The target was bacteriohemerythrin from Rhodospirillaceae.

Target sequence: MSLVQWSDELTVGVAAVDDDHRKLFSLVNYLYDSMVAGRERPVVDDFINSLLIYTREHFAREEAFFEETGYPDSFVHKKEHDDLIRQITDVRESFKSGATPQKTLEMIGFLNKWLIEHIRKSDKKYAPHLHAQGIS

Starting minibinder: SEVERLRREYRRLKRELERRKREAKRQFQYYLQNGLGKEEVRVLERMAYVIMRIHRRLRRIARRIRELLAAQ

Predicted starting complex, target first:
Amino acid sequence: MSLVQWSDELTVGVAAVDDDHRKLFSLVNYLYDSMVAGRERPVVDDFINSLLIYTREHFAREEAFFEETGYPDSFVHKKEHDDLIRQITDVRESFKSGATPQKTLEMIGFLNKWLIEHIRKSDKKYAPHLHAQGIS
Amino acid sequence: SEVERLRREYRRLKRELERRKREAKRQFQYYLQNGLGKEEVRVLERMAYVIMRIHRRLRRIARRIRELLAAQ
């Protein structure tokens, strides 16, 4: 059973983006599972690093779509991306004193809430624009 | 045999583990929908420590089974 289950309501309608979103939720679930299994701190740190790398790759993919298609709200959308990257980086630094279950649970809760809200409020807004430019 | 007893204990603990994992995930999902503050995180943390303890017991039993089979 997954902590967060993908649901069709989160579908944006752009295949590459929907694949990325499924992968991101899968990584968050793996982080939770790794923590409760009692895996060593280096293994948990590796999951967090992978999550950050993949998040950057996902954001770069969206931003490339915005550049290719001239999405009008690209600047505001990119600021949301930059804000998350900064927040994850700050949390990652706080883990250097110890990745406790408390800190890990707080990060999972934050990421889950952020991702759902960002998809619903920001990612779905660009789908009609990308579709009009032939991207689906 | 000792291996058979350990396998039975392993299966019992595995069922308990799965039950507690489901409970913890349902509680986490509830808090995500209704508010996840410090008190809610403390509840989830306590549930996580129980799960971690069962995982450690399962690993110990599996290790003991491997040792016994290797000695045969």

All structures and binding effects described here were predicted by computer, and none was measured.

The first design changed V to L at binder position 41, in the second helix. Given this substitution, the model expected much stronger binding. Both side chains packed against target E106. Elsewhere, binder L32 traded target G109 for K113, and binder F28 lost contact with target Y32 and L105. The longer leucine may have fitted better against the target helix, but the contacts did not explain so large a gain. This design became the parent.

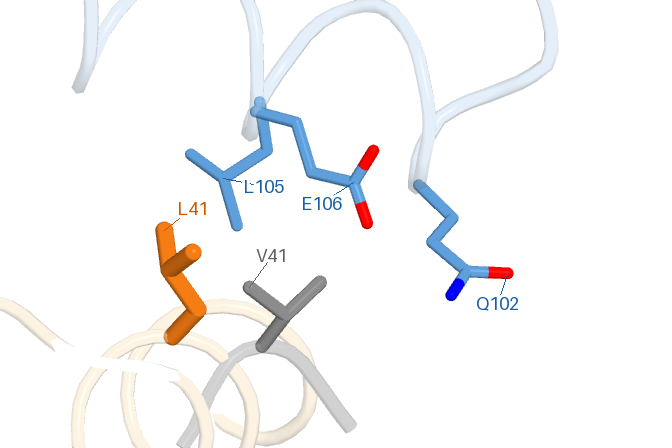
V to L at binder position 41 near target Q102, L105 and E106, with the old side chain gray, the new one orange and target residues blue. In every panel, a dashed line is a polar contact in that particular model; the discussion ignores those that don't recur across predictions.

Changing V to I at position 3 appeared, in the prediction, to have essentially no effect on binding. Neither residue, near the start of the first helix, kept any contact with the target, so the extra carbon probably had nothing to act on. The parent was kept.

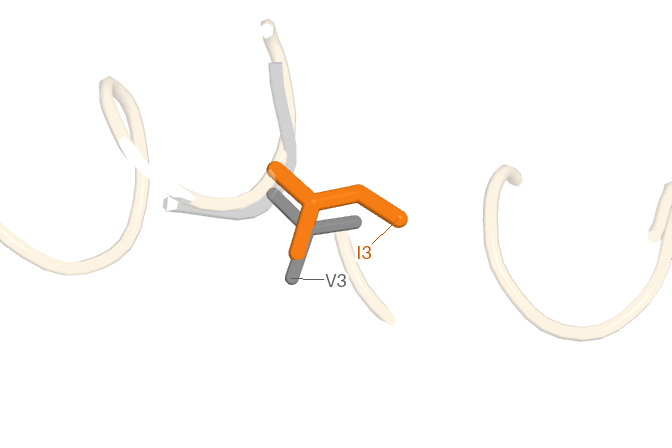
V to I at binder position 3, with no target residue near enough to draw.

The next design combined L to N at position 44 with M to L at position 52, both in the second helix. Its predicted affinity was higher than the parent's. Residue 44 only grazed target L105 in either form. M52 had lain against target V36 and P101, whereas L52 met only P101.

In the first helix, binder K21 gained packing on target V36, F28 regained target Y32, and the backbone of K25 formed a hydrogen bond to that same tyrosine. Binder K25 and R26 stopped packing on target M1, and K25 lost a hydrogen bond to target N29. The binder may have settled more snugly around the target's Y32 and V36, though neither substitution could be credited alone. Both were carried forward.

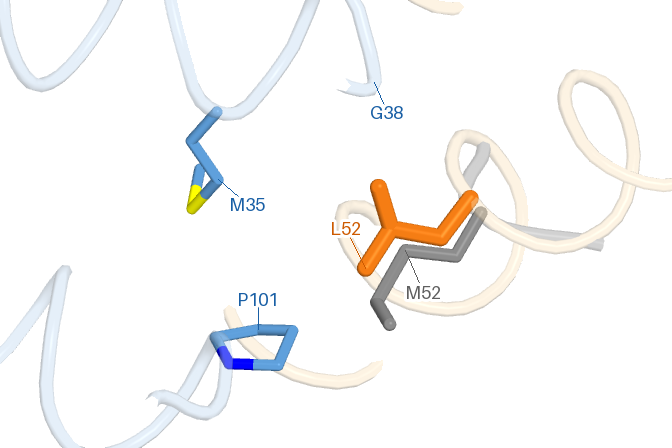
M to L at binder position 52 near target M35, G38 and P101, with the old binder laid onto the new pose.

Three substitutions followed together: L to P at position 32, L to F at 41 and L to V at 52. The model indicated severely impaired binding and could not place the binder reliably. In the parent, these leucines had rested on target L3, on L105 and E106, and on P101, respectively. Proline disrupts helices, phenylalanine needs more room and valine has less reach, so any of them could have contributed. None was retained.

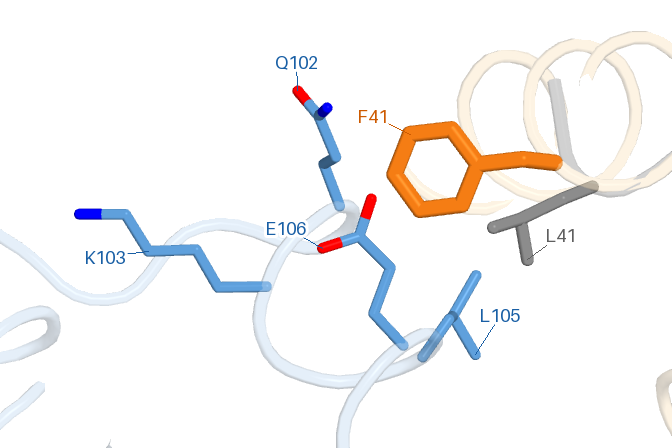
L to F at binder position 41 near target Q102, K103, L105 and E106, with the variant laid onto the parent's pose.

According to the prediction, the design with R to Q at position 42 bound about as well as the parent. Although it sat next to L41, neither side chain engaged the target consistently, which probably explained why losing the charge mattered little. The parent stayed.

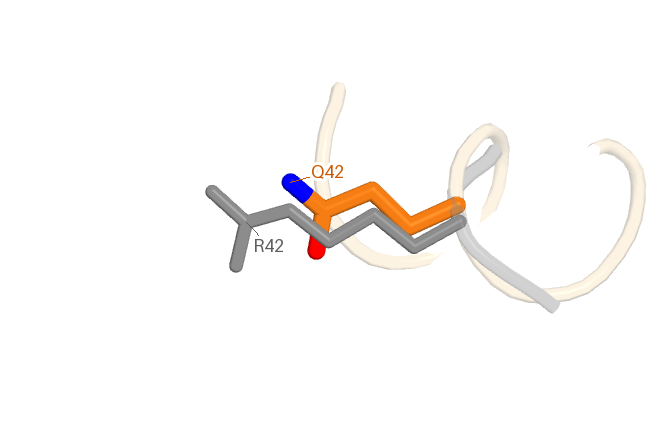
R to Q at binder position 42, with no target residue within drawing range.

Given A to V at position 48, the model expected largely unaltered binding. The alanine had packed on target P101, and valine added target M35. However, binder L52, one helical turn along, lost P101, so the gain and loss may have cancelled. The substitution was not adopted.

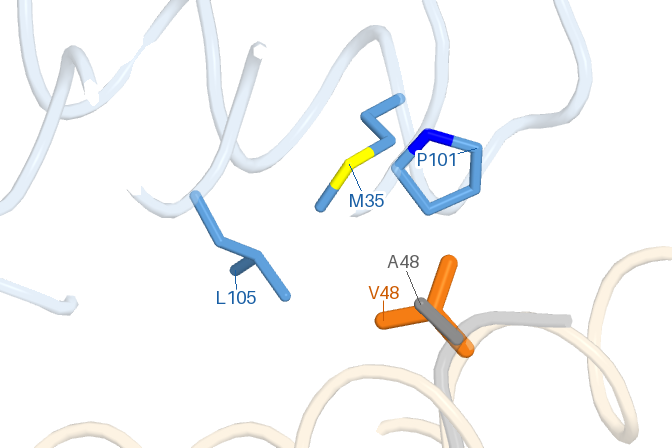
A to V at binder position 48 near target M35, P101 and L105.

Changing K to Q at position 14 appeared to leave modelled binding about the same. This part of the first helix made no lasting contact with the target with either residue, and the parent was again kept.

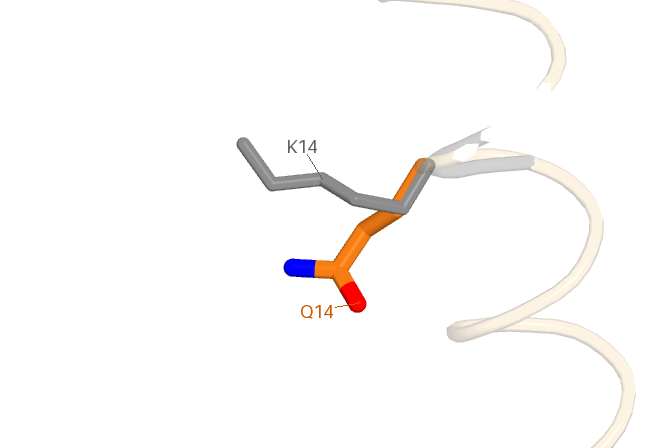
K to Q at binder position 14, with no target residue close enough to show.

The design pairing A to Y at position 24 with H to E at position 55 had a far lower predicted affinity than the parent, and it sat differently on the target. H55 had hydrogen-bonded to the backbone of target V36 and A37 and packed on A37 and G38, where a target helix ends. E55 instead hydrogen-bonded to target Y32 and packed on V36. A24 had only brushed target Y32, while Y24 lay against target L3.

Histidine can donate a hydrogen bond to the exposed carbonyls at a helix end, which a charged glutamate cannot. Losing that anchor may have shifted the binder, though the bulky tyrosine could also have done so. Both were discarded.

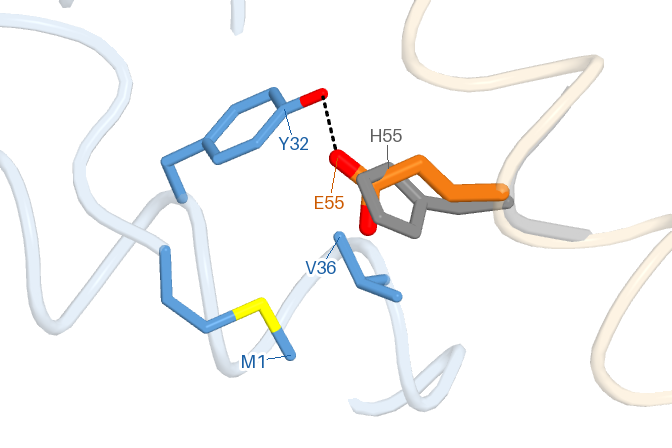
H to E at binder position 55 near target M1, Y32 and V36, with the old binder laid onto the new pose.

For K to Q at position 21, A to V at 48 and Y to D at 49 together, the model's output was impaired binding. Q21 kept the lysine's packing on target V36 and added a hydrogen bond to its backbone. V48 met target M35 and L105 instead of P101, and D49 gave up the tyrosine's contact with P101.

Binder K25 gained target M1, S2 and N29 but lost its backbone hydrogen bond to target Y32, and binder Q29 lost its bond to the backbone of target L3. The valine had been neutral alone, so the cost probably came from another substitution or from the combination. The parent was kept.

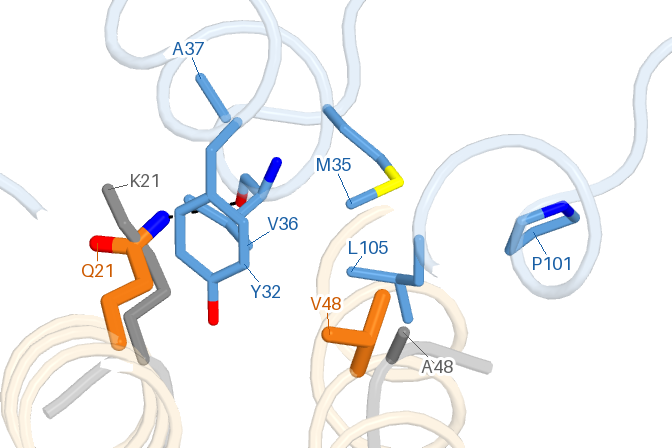
A to V at binder position 48 and K to Q at 21, near target Y32, M35, V36, A37, P101 and L105.

According to the prediction, a design with N to R at position 44, A to R at 48 and L to V at 52 bound far worse than the parent, with no dependable pose. N44 had been at the edge of target L105, while A48 and L52 had both packed on target P101. A long, charged arginine at 48 plausibly suited that tight, nonpolar spot poorly. V52 had now appeared in two designs without a settled pose, but never alone. All three were dropped.

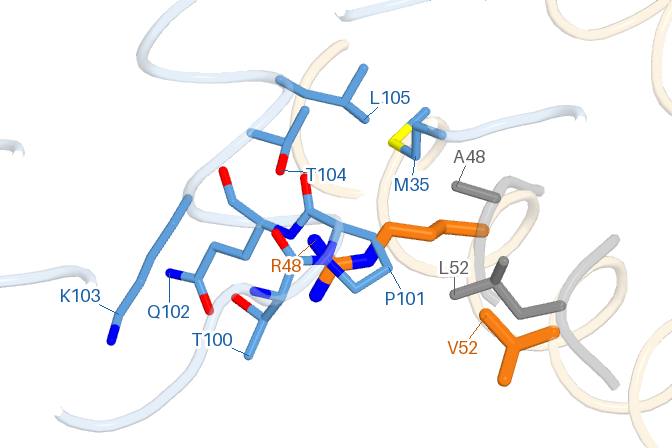
A to R at binder position 48 and L to V at 52, near target M35 and T100 through L105, with the variant laid onto the parent's pose.

Given Q to A at position 27, E to A at 45 and Y to D at 49, the model expected improved binding. Residue 27 had no regular target contact in either form. E45 had packed on target Q102 but held its negative charge close to target E106, and A45 kept the packing without that repulsion. D49 only skimmed target P101, on which the tyrosine had rested.

Relief of the charge conflict was a plausible explanation, though it was not tested alone. D49 had also appeared in a design predicted to be weaker, so its own effect remained unclear. This design became the parent.

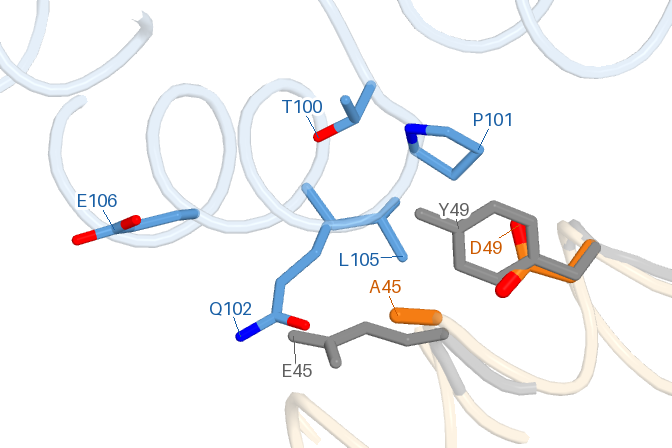
E to A at binder position 45 and Y to D at 49, near target T100, P101, Q102, L105 and E106.

Combining F to L at position 28 with D to W at position 49 appeared to impair binding in the model. F28, in the first helix, had packed on a hydrophobic cluster of target L3, Y32, L105 and I108, and leucine no longer reached I108. W49 packed on target P101, and binder A48 gained target M35. An underfilled cluster may have outweighed those additions, although the tryptophan could not be ruled out as the cause. Neither was kept.

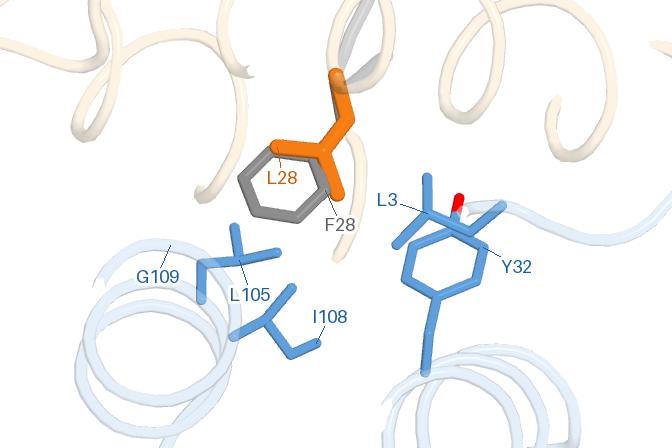
F to L at binder position 28 near target L3, Y32, L105, I108 and G109.

With F to Y at position 28 alone, predicted affinity was lower than the parent's. Tyrosine kept the phenylalanine's packing partners and added hydrogen bonds to the backbone of target L105 and G109, but binder Q29 lost its bond to the backbone of target L3. Burying the hydroxyl and accommodating its bulk may have cost more than the new bonds returned. F28 was retained.

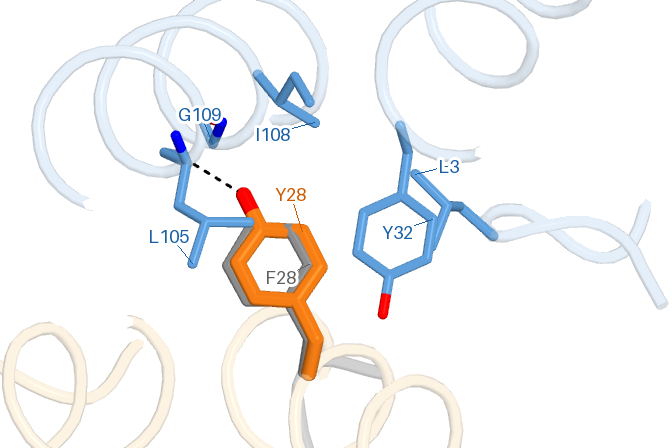
F to Y at binder position 28 near target L3, Y32, L105, I108 and G109.

For L to Y at position 32, the model reported greatly impaired binding. Leucine had packed on target L3. Tyrosine kept that contact and added both packing and a hydrogen bond with target N112. These contacts did not explain the drop, though the larger ring may have been hard to accommodate. The parent stood.

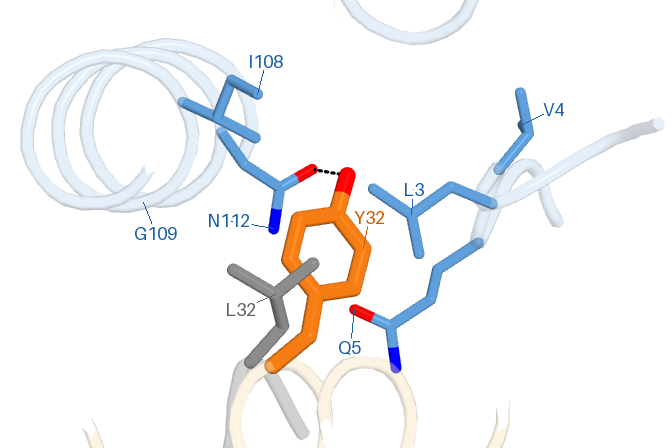
L to Y at binder position 32 near target L3, V4, Q5, I108, G109 and N112.

According to the prediction, the design with K to Y at position 25, F to Y at 28 and H to I at 55 bound much worse than the parent, and no reliable complex emerged. K25 had hydrogen-bonded to the backbone of target M1 and packed on target L3 and Y32, next to the cluster filled by F28. Isoleucine could not reproduce the H55 side chain's hydrogen bonding at target V36 and A37. Y28 had already been unfavorable alone, and disturbing both polar anchors probably deepened the loss. None was carried forward.

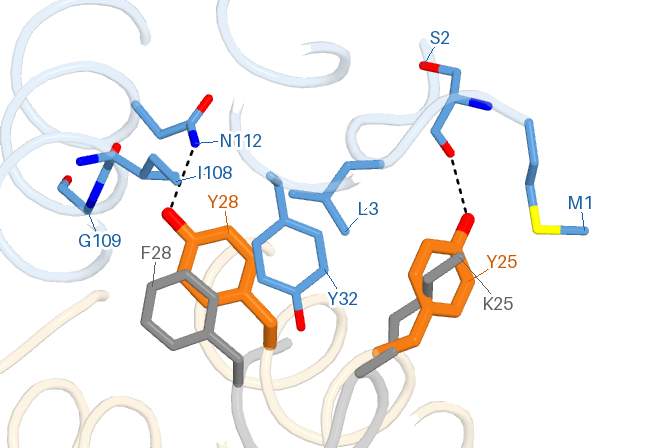
F to Y at binder position 28 and K to Y at 25, near target M1, S2, L3, Y32, I108, G109 and N112, with the variant laid onto the parent's pose.

Given Q to K at position 29 and L to Y at position 41, the model expected diminished binding. Q29 had hydrogen-bonded to the backbone of target S2 and L3, whereas K29 kept only the S2 bond, while still packing on L3. Y41 met target L105 and E106 as leucine had, and target P101 exchanged binder L52 for A45. Either the missing bond or a shift caused by the larger ring could have been responsible. The parent was kept.

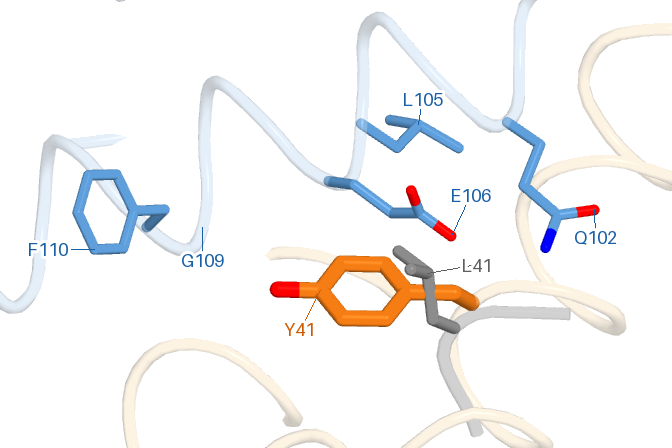
L to Y at binder position 41 near target Q102, L105, E106, G109 and F110.

The best design overall carried Q to A at position 27, V to L at 41, L to N at 44, E to A at 45, Y to D at 49 and M to L at 52. It was predicted to bind far better than the starting minibinder, with a confidently modelled interface.

Final sequence: SEVERLRREYRRLKRELERRKREAKRAFQYYLQNGLGKEELRVNARMADVILRIHRRLRRIARRIRELLAAQ

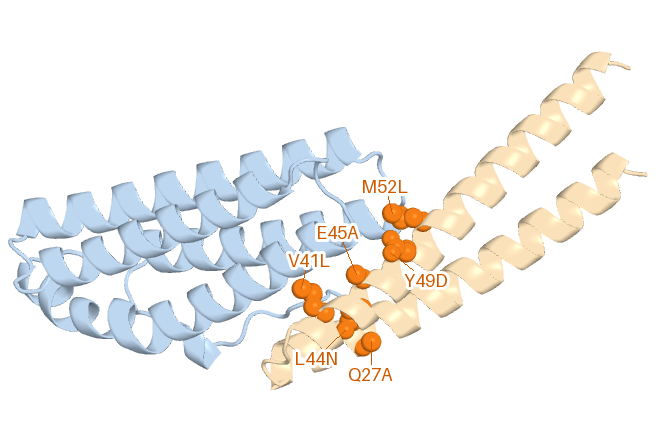
The whole final complex, with the target pale blue, the binder pale orange and side chains that differ from the start as orange spheres.

On the binder's first helix, the predictions favored phenylalanine at 28, filling the cluster of target L3, Y32, L105 and I108, and leucine at 32 against target L3. Beside them, K25 and Q29 hydrogen-bonded to the target's N-terminal backbone, and K21 packed on target V36. On the second helix, they favored leucine at 41 against target L105 and E106, a small uncharged residue at 45 by target Q102, and alanine or valine at 48 with leucine at 52 around target P101. Binder I51, never varied, packed on target V36, and H55 bonded to the backbone of target V36 and A37.

The predictions argued against tyrosine at 28 or 32, even when it added hydrogen bonds. Less directly, since these came in combinations, they discouraged proline at 32, aromatic rings at 41, negative charge at 45, arginine at 48, valine at 52 and replacing the polar anchors at 25, 29 and 55. The substitutions tried at 3, 14 and 42, away from the interface, made little predicted difference.